Client: The target is the archaeal 30S ribosomal protein S24e: MSLVDSKLVENKLVGRREVIAKISFTKPITRDEAKQLIAAHLNVDPARVVVRKIVYRTGSRLVDVYANVYNRVEDVKVFEPLYILVRNKLAERPKK

The starting nanobody, numbered sequentially along its chain, is: QVQLQESGGGLVQAGGSLRLSCAASERIDSFLAMGWFRQGPGKEREFAAAIFLRVEVTYYADSVKGRFTISRDNDKNTVYLQMNSLKPDDTAVYYCAAVRRLGNRRFNDAEGYDYWGQGTQVTVSS

Co-folded model of the target and the binder:
């Protein structure tokens, strides 16, 4: 898999870049693989990257990955809801 | 304790090639990134190359791009720097570095790395 294209919009109010990455693939990609590839491409720690959604296109070997890339690691848990943090393995759901 | 050991340095004529090795005391796939930095005479330590180990993305300083190739062998816990078309300006002590979490740091800054080797001298004669 490789990153083919990306579009970035800076959100200075929150201190993050909002990214749509186009990734070519040969097998379905995991959320973690997408996170790692985006982080490596943007020269940041994966802990600063939150994958919001992964959208496959019918008849294409391209996927659109919607991600937030925070300026600081500590901002992730401030601005991302718990269910997104759990999907990205940045938090665990409480258990009883 | 993580240990990094460079080898493969030496004296080479301009236009020649060397391959540096950096052997780690543990699995390299436990690191986020490993890289090579170099410090020439009278200069500050500068970034040369890095590899992200989870997705095998590589980065190069402009001064070495096209001449140097970073690679890895997970089975040997080793990262390599293949240096081709060497120039006298490439003369430096080359340091291997590794990091597990960058936090807010950058992988192309020396401050982004937590573990360092002792360095290996590369000397390129004209």

Consultant: Every structure and outcome here is a computed prediction, with no laboratory measurement behind it.

Client: Does the nanobody bind better or worse with N108→M?

Consultant: Worse; predicted binding drops. N108, in CDR3, hydrogen-bonds to the target's N43, and the mutant has no reliable placement on the target. Methionine lacks the amide that makes this bond, which may account for the loss.

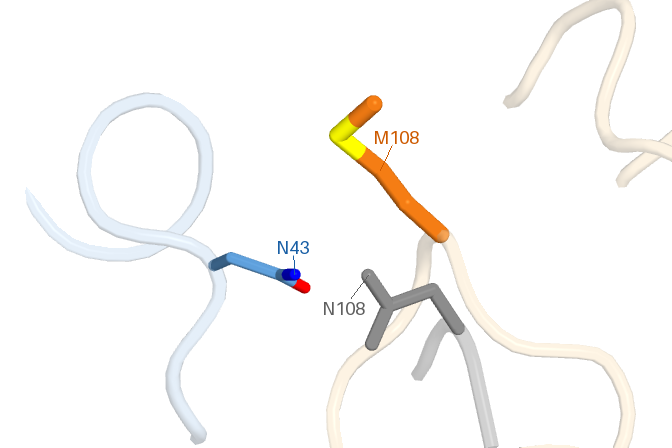
N108→M beside target N43, with the old side chain gray, the new one orange and target residues blue. These views use one predicted model apiece and draw its polar contacts as dashes; a bond that most other predictions lack is treated as absent in the text.

Client: How does F107→P affect recognition of the target?

Consultant: Recognition is predicted to improve. In CDR3, F107 rests against target N43 and hydrogen-bonds to it through the backbone. Proline keeps the packing without that bond, while the binder's F52 and Y59 gain contact with N43. Its ring may hold the loop in a helpful shape. This mutant becomes the current lead.

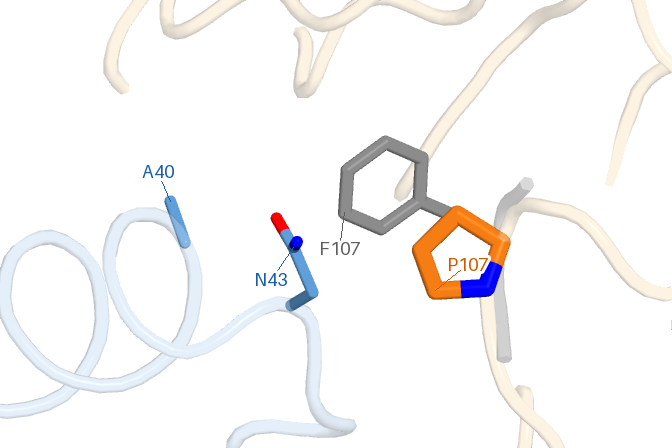
F107→P with target A40 and N43.

Client: What is the binding outcome of L32→Q?

Consultant: Severely impaired binding, as modelled. L32, in CDR1, packs against target D45 and P46, and with glutamine no convincing complex emerges. A polar amide is probably a poor partner for the nonpolar ring of P46.

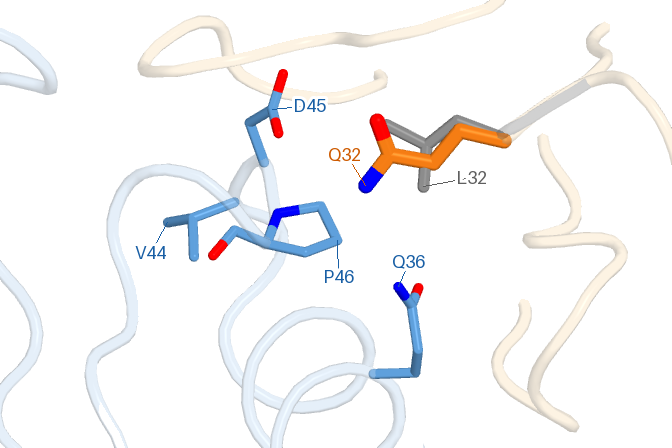
L32→Q laid onto the earlier design's pose, near target Q36, V44, D45 and P46.

Client: Is L32→A better or worse than the current lead?

Consultant: Far worse; expected binding drops sharply. Leucine's contacts with target D45 and P46 again give way to an uncertain pose. Alanine is nonpolar but probably too short to reach them, so avoiding polarity seems insufficient.

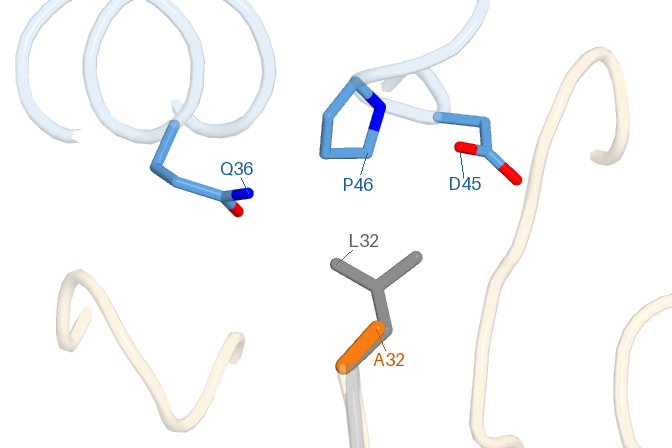
L32→A overlaid on the earlier pose, with target Q36, D45 and P46.

Client: What does R54→Q do to recognition?

Consultant: Predicted recognition looks essentially the same. This CDR2 residue lies against target Q36 as either arginine or glutamine, suggesting that the contact does not need a positive charge. The current lead keeps R54.

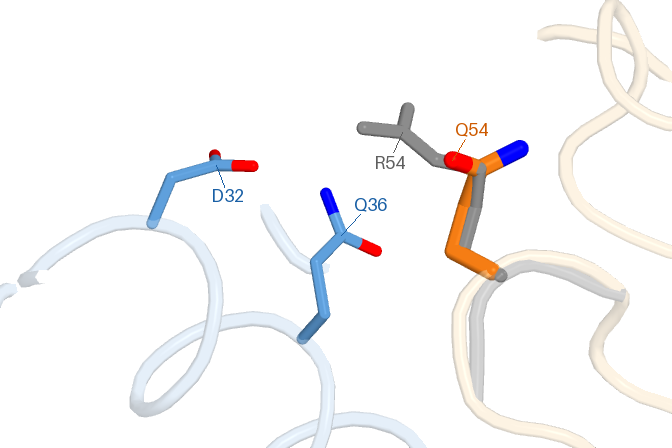
R54→Q with target D32 and Q36.

Client: How would you characterise N104→Q?

Consultant: Greatly impaired binding is predicted. N104, in CDR3, packs against target R72 and hydrogen-bonds to E74 and the backbone of V73. The mutant cannot be placed with confidence. Glutamine offers the same amide one carbon farther out, which may put it out of register with those partners.

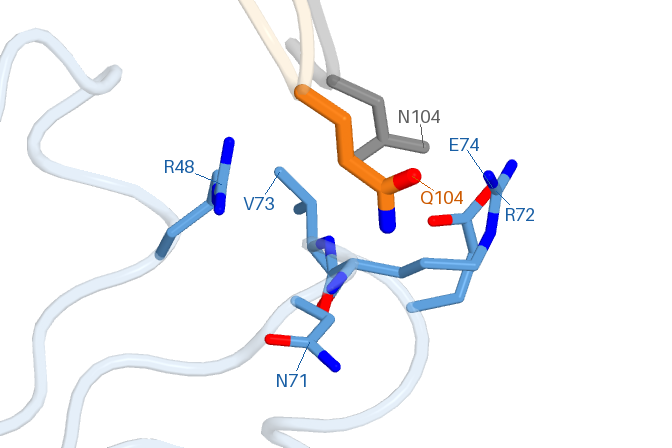
N104→Q laid onto the earlier pose, among target R48, N71, R72, V73 and E74.

Client: Would L102→R bind better or worse?

Consultant: Much worse; computed binding falls steeply. L102, in CDR3, touches target D45 and hydrogen-bonds to it through the backbone. Arginine might seem a natural partner for aspartate, yet it yields no dependable pose. Leucine's packing may position the backbone in a way a long, charged side chain cannot.

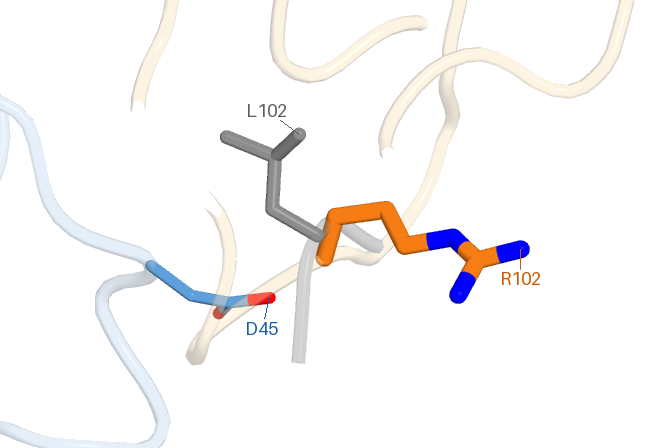
L102→R superimposed on the earlier pose, beside target D45.

Client: How does recognition respond to F52→R?

Consultant: Recognition suffers in the prediction. F52, in CDR2, packs against target A40 and N43. Arginine keeps the A40 contact and hydrogen-bonds to N43 and the backbone of V44, but the binder's L32 loses contact with target D45. The new bonds may not repay the lost packing and the cost of partly burying a charge.

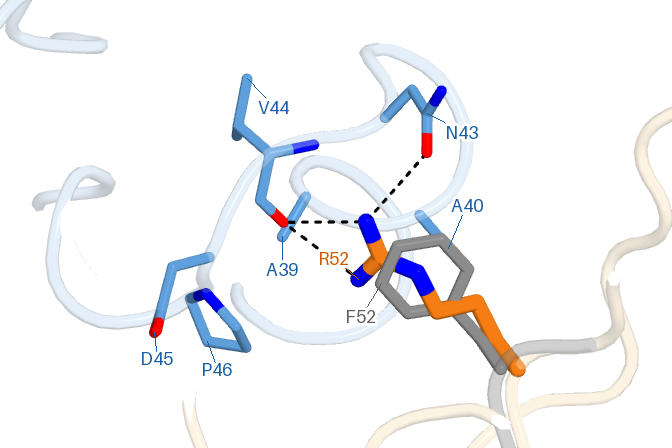
F52→R with target A39, A40 and N43 through P46.

Client: What is the outcome of V57→M?

Consultant: Essentially unchanged binding, as computed. V57, in CDR2, sits against target A40 and H41, whereas methionine meets Q36 and L37 with the nanobody in a different pose. One set of helix contacts appears to substitute for another, and V57 stays.

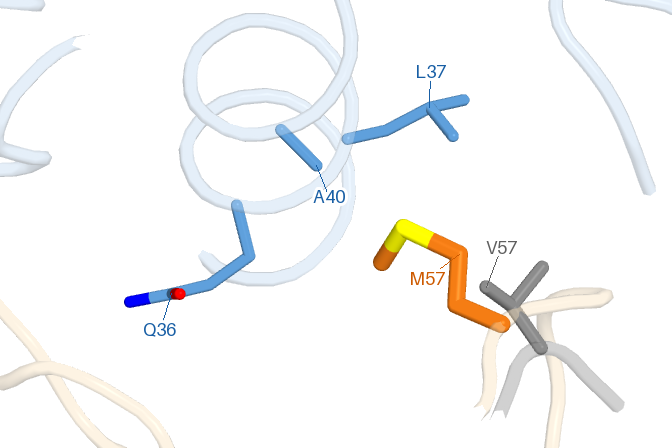
V57→M with the old binder laid onto the new pose, near target Q36, L37 and A40.

Client: How does the Y59→N mutant compare with the current lead?

Consultant: Better; predicted binding improves. In the current lead, Y59 of CDR2 leans on target N43. Asparagine hydrogen-bonds to it instead, and the binder's N108 picks up the bond to N43 that it has in the starting design. Amides both donate and accept hydrogen bonds, which plausibly suits this polar spot. The change joins F107→P in the current lead.

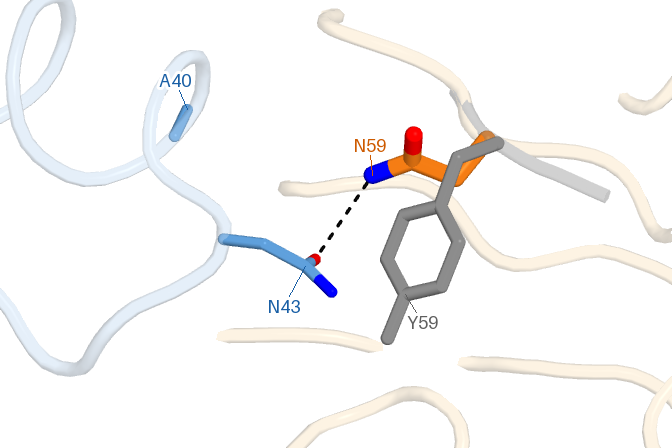
Y59→N with target A40 and N43.

Client: How well is the target recognised with L32→M?

Consultant: Modelled recognition suffers badly. Methionine keeps leucine's contact with target P46 but loses D45. CDR2 contacts also shift: F52 trades target N43 for A39 and P46, V57 trades target A40 for Q36, and V55 loses target L37. Leucine's branched shape may help seat the neighbouring loop too.

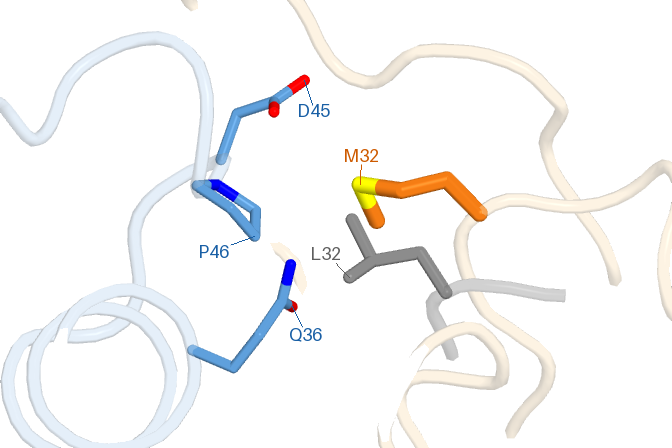
L32→M with target Q36, D45 and P46.

Client: How would you describe binding with F52→V?

Consultant: Heavily impaired, according to the prediction. Phenylalanine spans target A40 and N43, while the valine mutant finds no trustworthy pose. Valine is probably too small to cover that surface. Together with the arginine result, this points to a preference for a broad, nonpolar side chain.

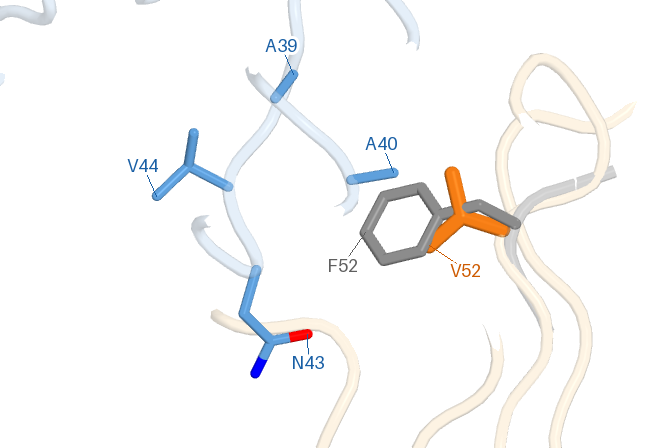
F52→V laid onto the earlier pose, with target A39, A40, N43 and V44.

Client: Is L32→V a better or worse binder than the current lead?

Consultant: Far worse; predicted binding drops markedly. Valine still touches target P46 but no longer D45. It is branched and nonpolar like leucine, but a carbon shorter, so reach appears to matter as well as shape.

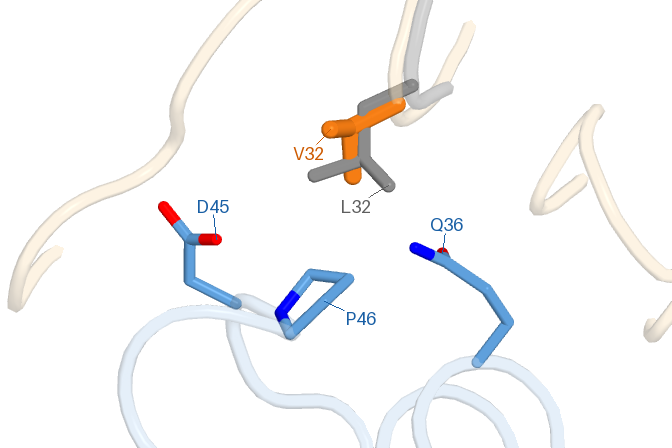
L32→V with target Q36, D45 and P46.

Client: What happens to recognition with G103→P?

Consultant: Recognition is expected to suffer greatly. G103, in CDR3, makes a backbone hydrogen bond to target D45, and the mutant's placement is unresolved. Proline has no backbone NH to donate and cannot adopt many of glycine's conformations; either could explain the result.

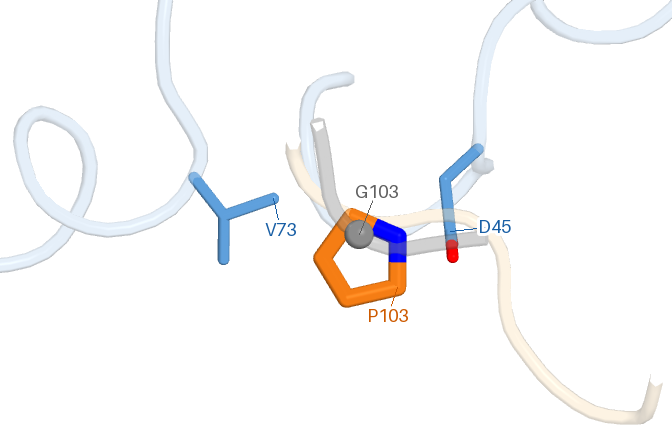
G103→P overlaid on the earlier pose, with target D45 and V73.

Client: What outcome does A33→V give?

Consultant: Improved binding is predicted. Neither alanine nor valine at this CDR1 position touches the target consistently, so the contacts do not explain the gain. Valine might steady the neighbouring L32, but that is conjecture. The current lead takes on this change.

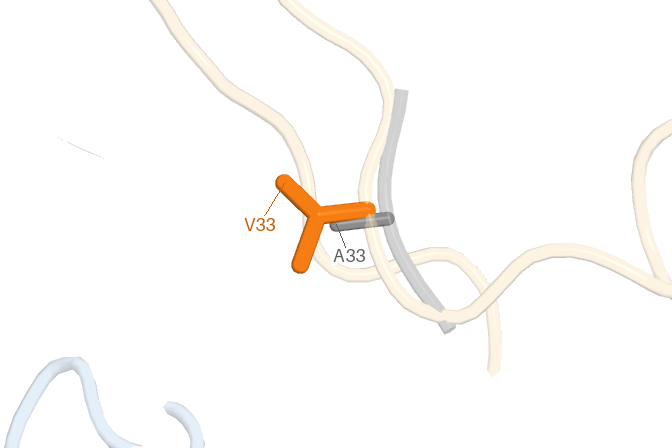
A33→V, with no target residue close enough to be drawn.

Client: Made on this current lead, does N108→M bind better or worse?

Consultant: Neither; predicted binding is about the same. Methionine replaces the hydrogen bond to target N43 with packing against it. The same change hurts the starting design, so the intervening changes may together make the interface less dependent on that bond. N108 stays.

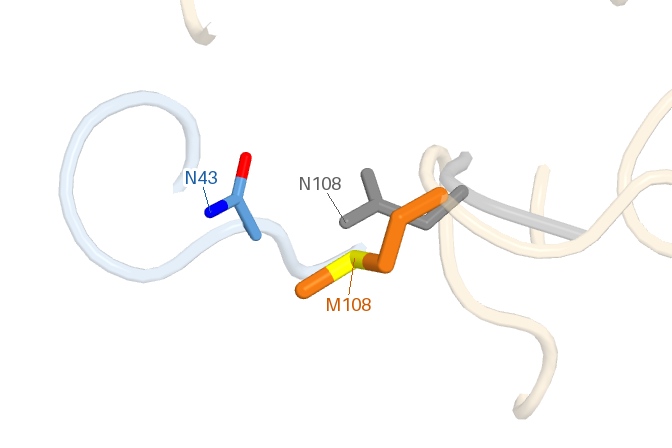
N108→M beside target N43.

Client: Which design comes out best overall?

Consultant: The one carrying A33→V + Y59→N + F107→P, which has a confidently modelled interface and is predicted to bind far better than the start. Its sequence is: QVQLQESGGGLVQAGGSLRLSCAASERIDSFLVMGWFRQGPGKEREFAAAIFLRVEVTNYADSVKGRFTISRDNDKNTVYLQMNSLKPDDTAVYYCAAVRRLGNRRPNDAEGYDYWGQGTQVTVSS

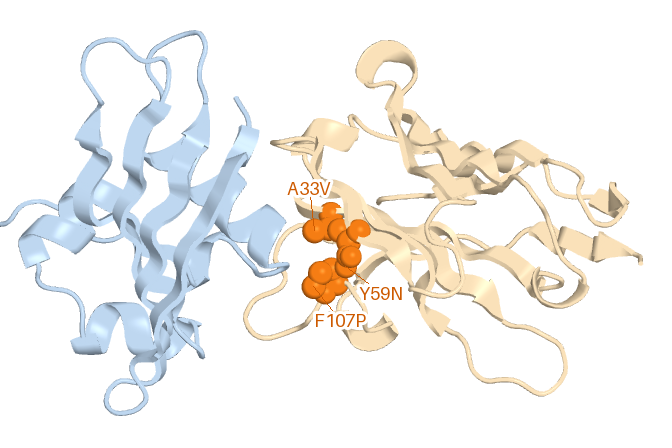
The whole final complex, with the target pale blue, the binder pale orange and the side chains that differ from the start as orange spheres.

Client: What does this target want from a binder?

Consultant: The predictions favor a close fit around target D45 and P46. That means leucine at binder position 32, where glutamine, alanine, methionine and valine all fare far worse, and L102 and G103 presenting their backbones to D45. They also favor the short amide of N104 against target R72, V73 and E74, and the aromatic F52 over target A40 and N43.

Near target N43, they favor proline at binder position 107 and asparagine at 59, although N59 is not among the best design's steady contacts. Valine at 33 seems to help indirectly. Positions 54 and 57 each tolerate the one substitute tried, though R54 forms a salt bridge with target D32 in the best design, and tolerance at 108 depends on the rest of the binder.

The changes to avoid, on these predictions, are arginine at 52 or 102, a small side chain at 52, a longer amide at 104 and proline at 103. At these positions, preserving the fit appears to count for more than offering a new charge or hydrogen bond.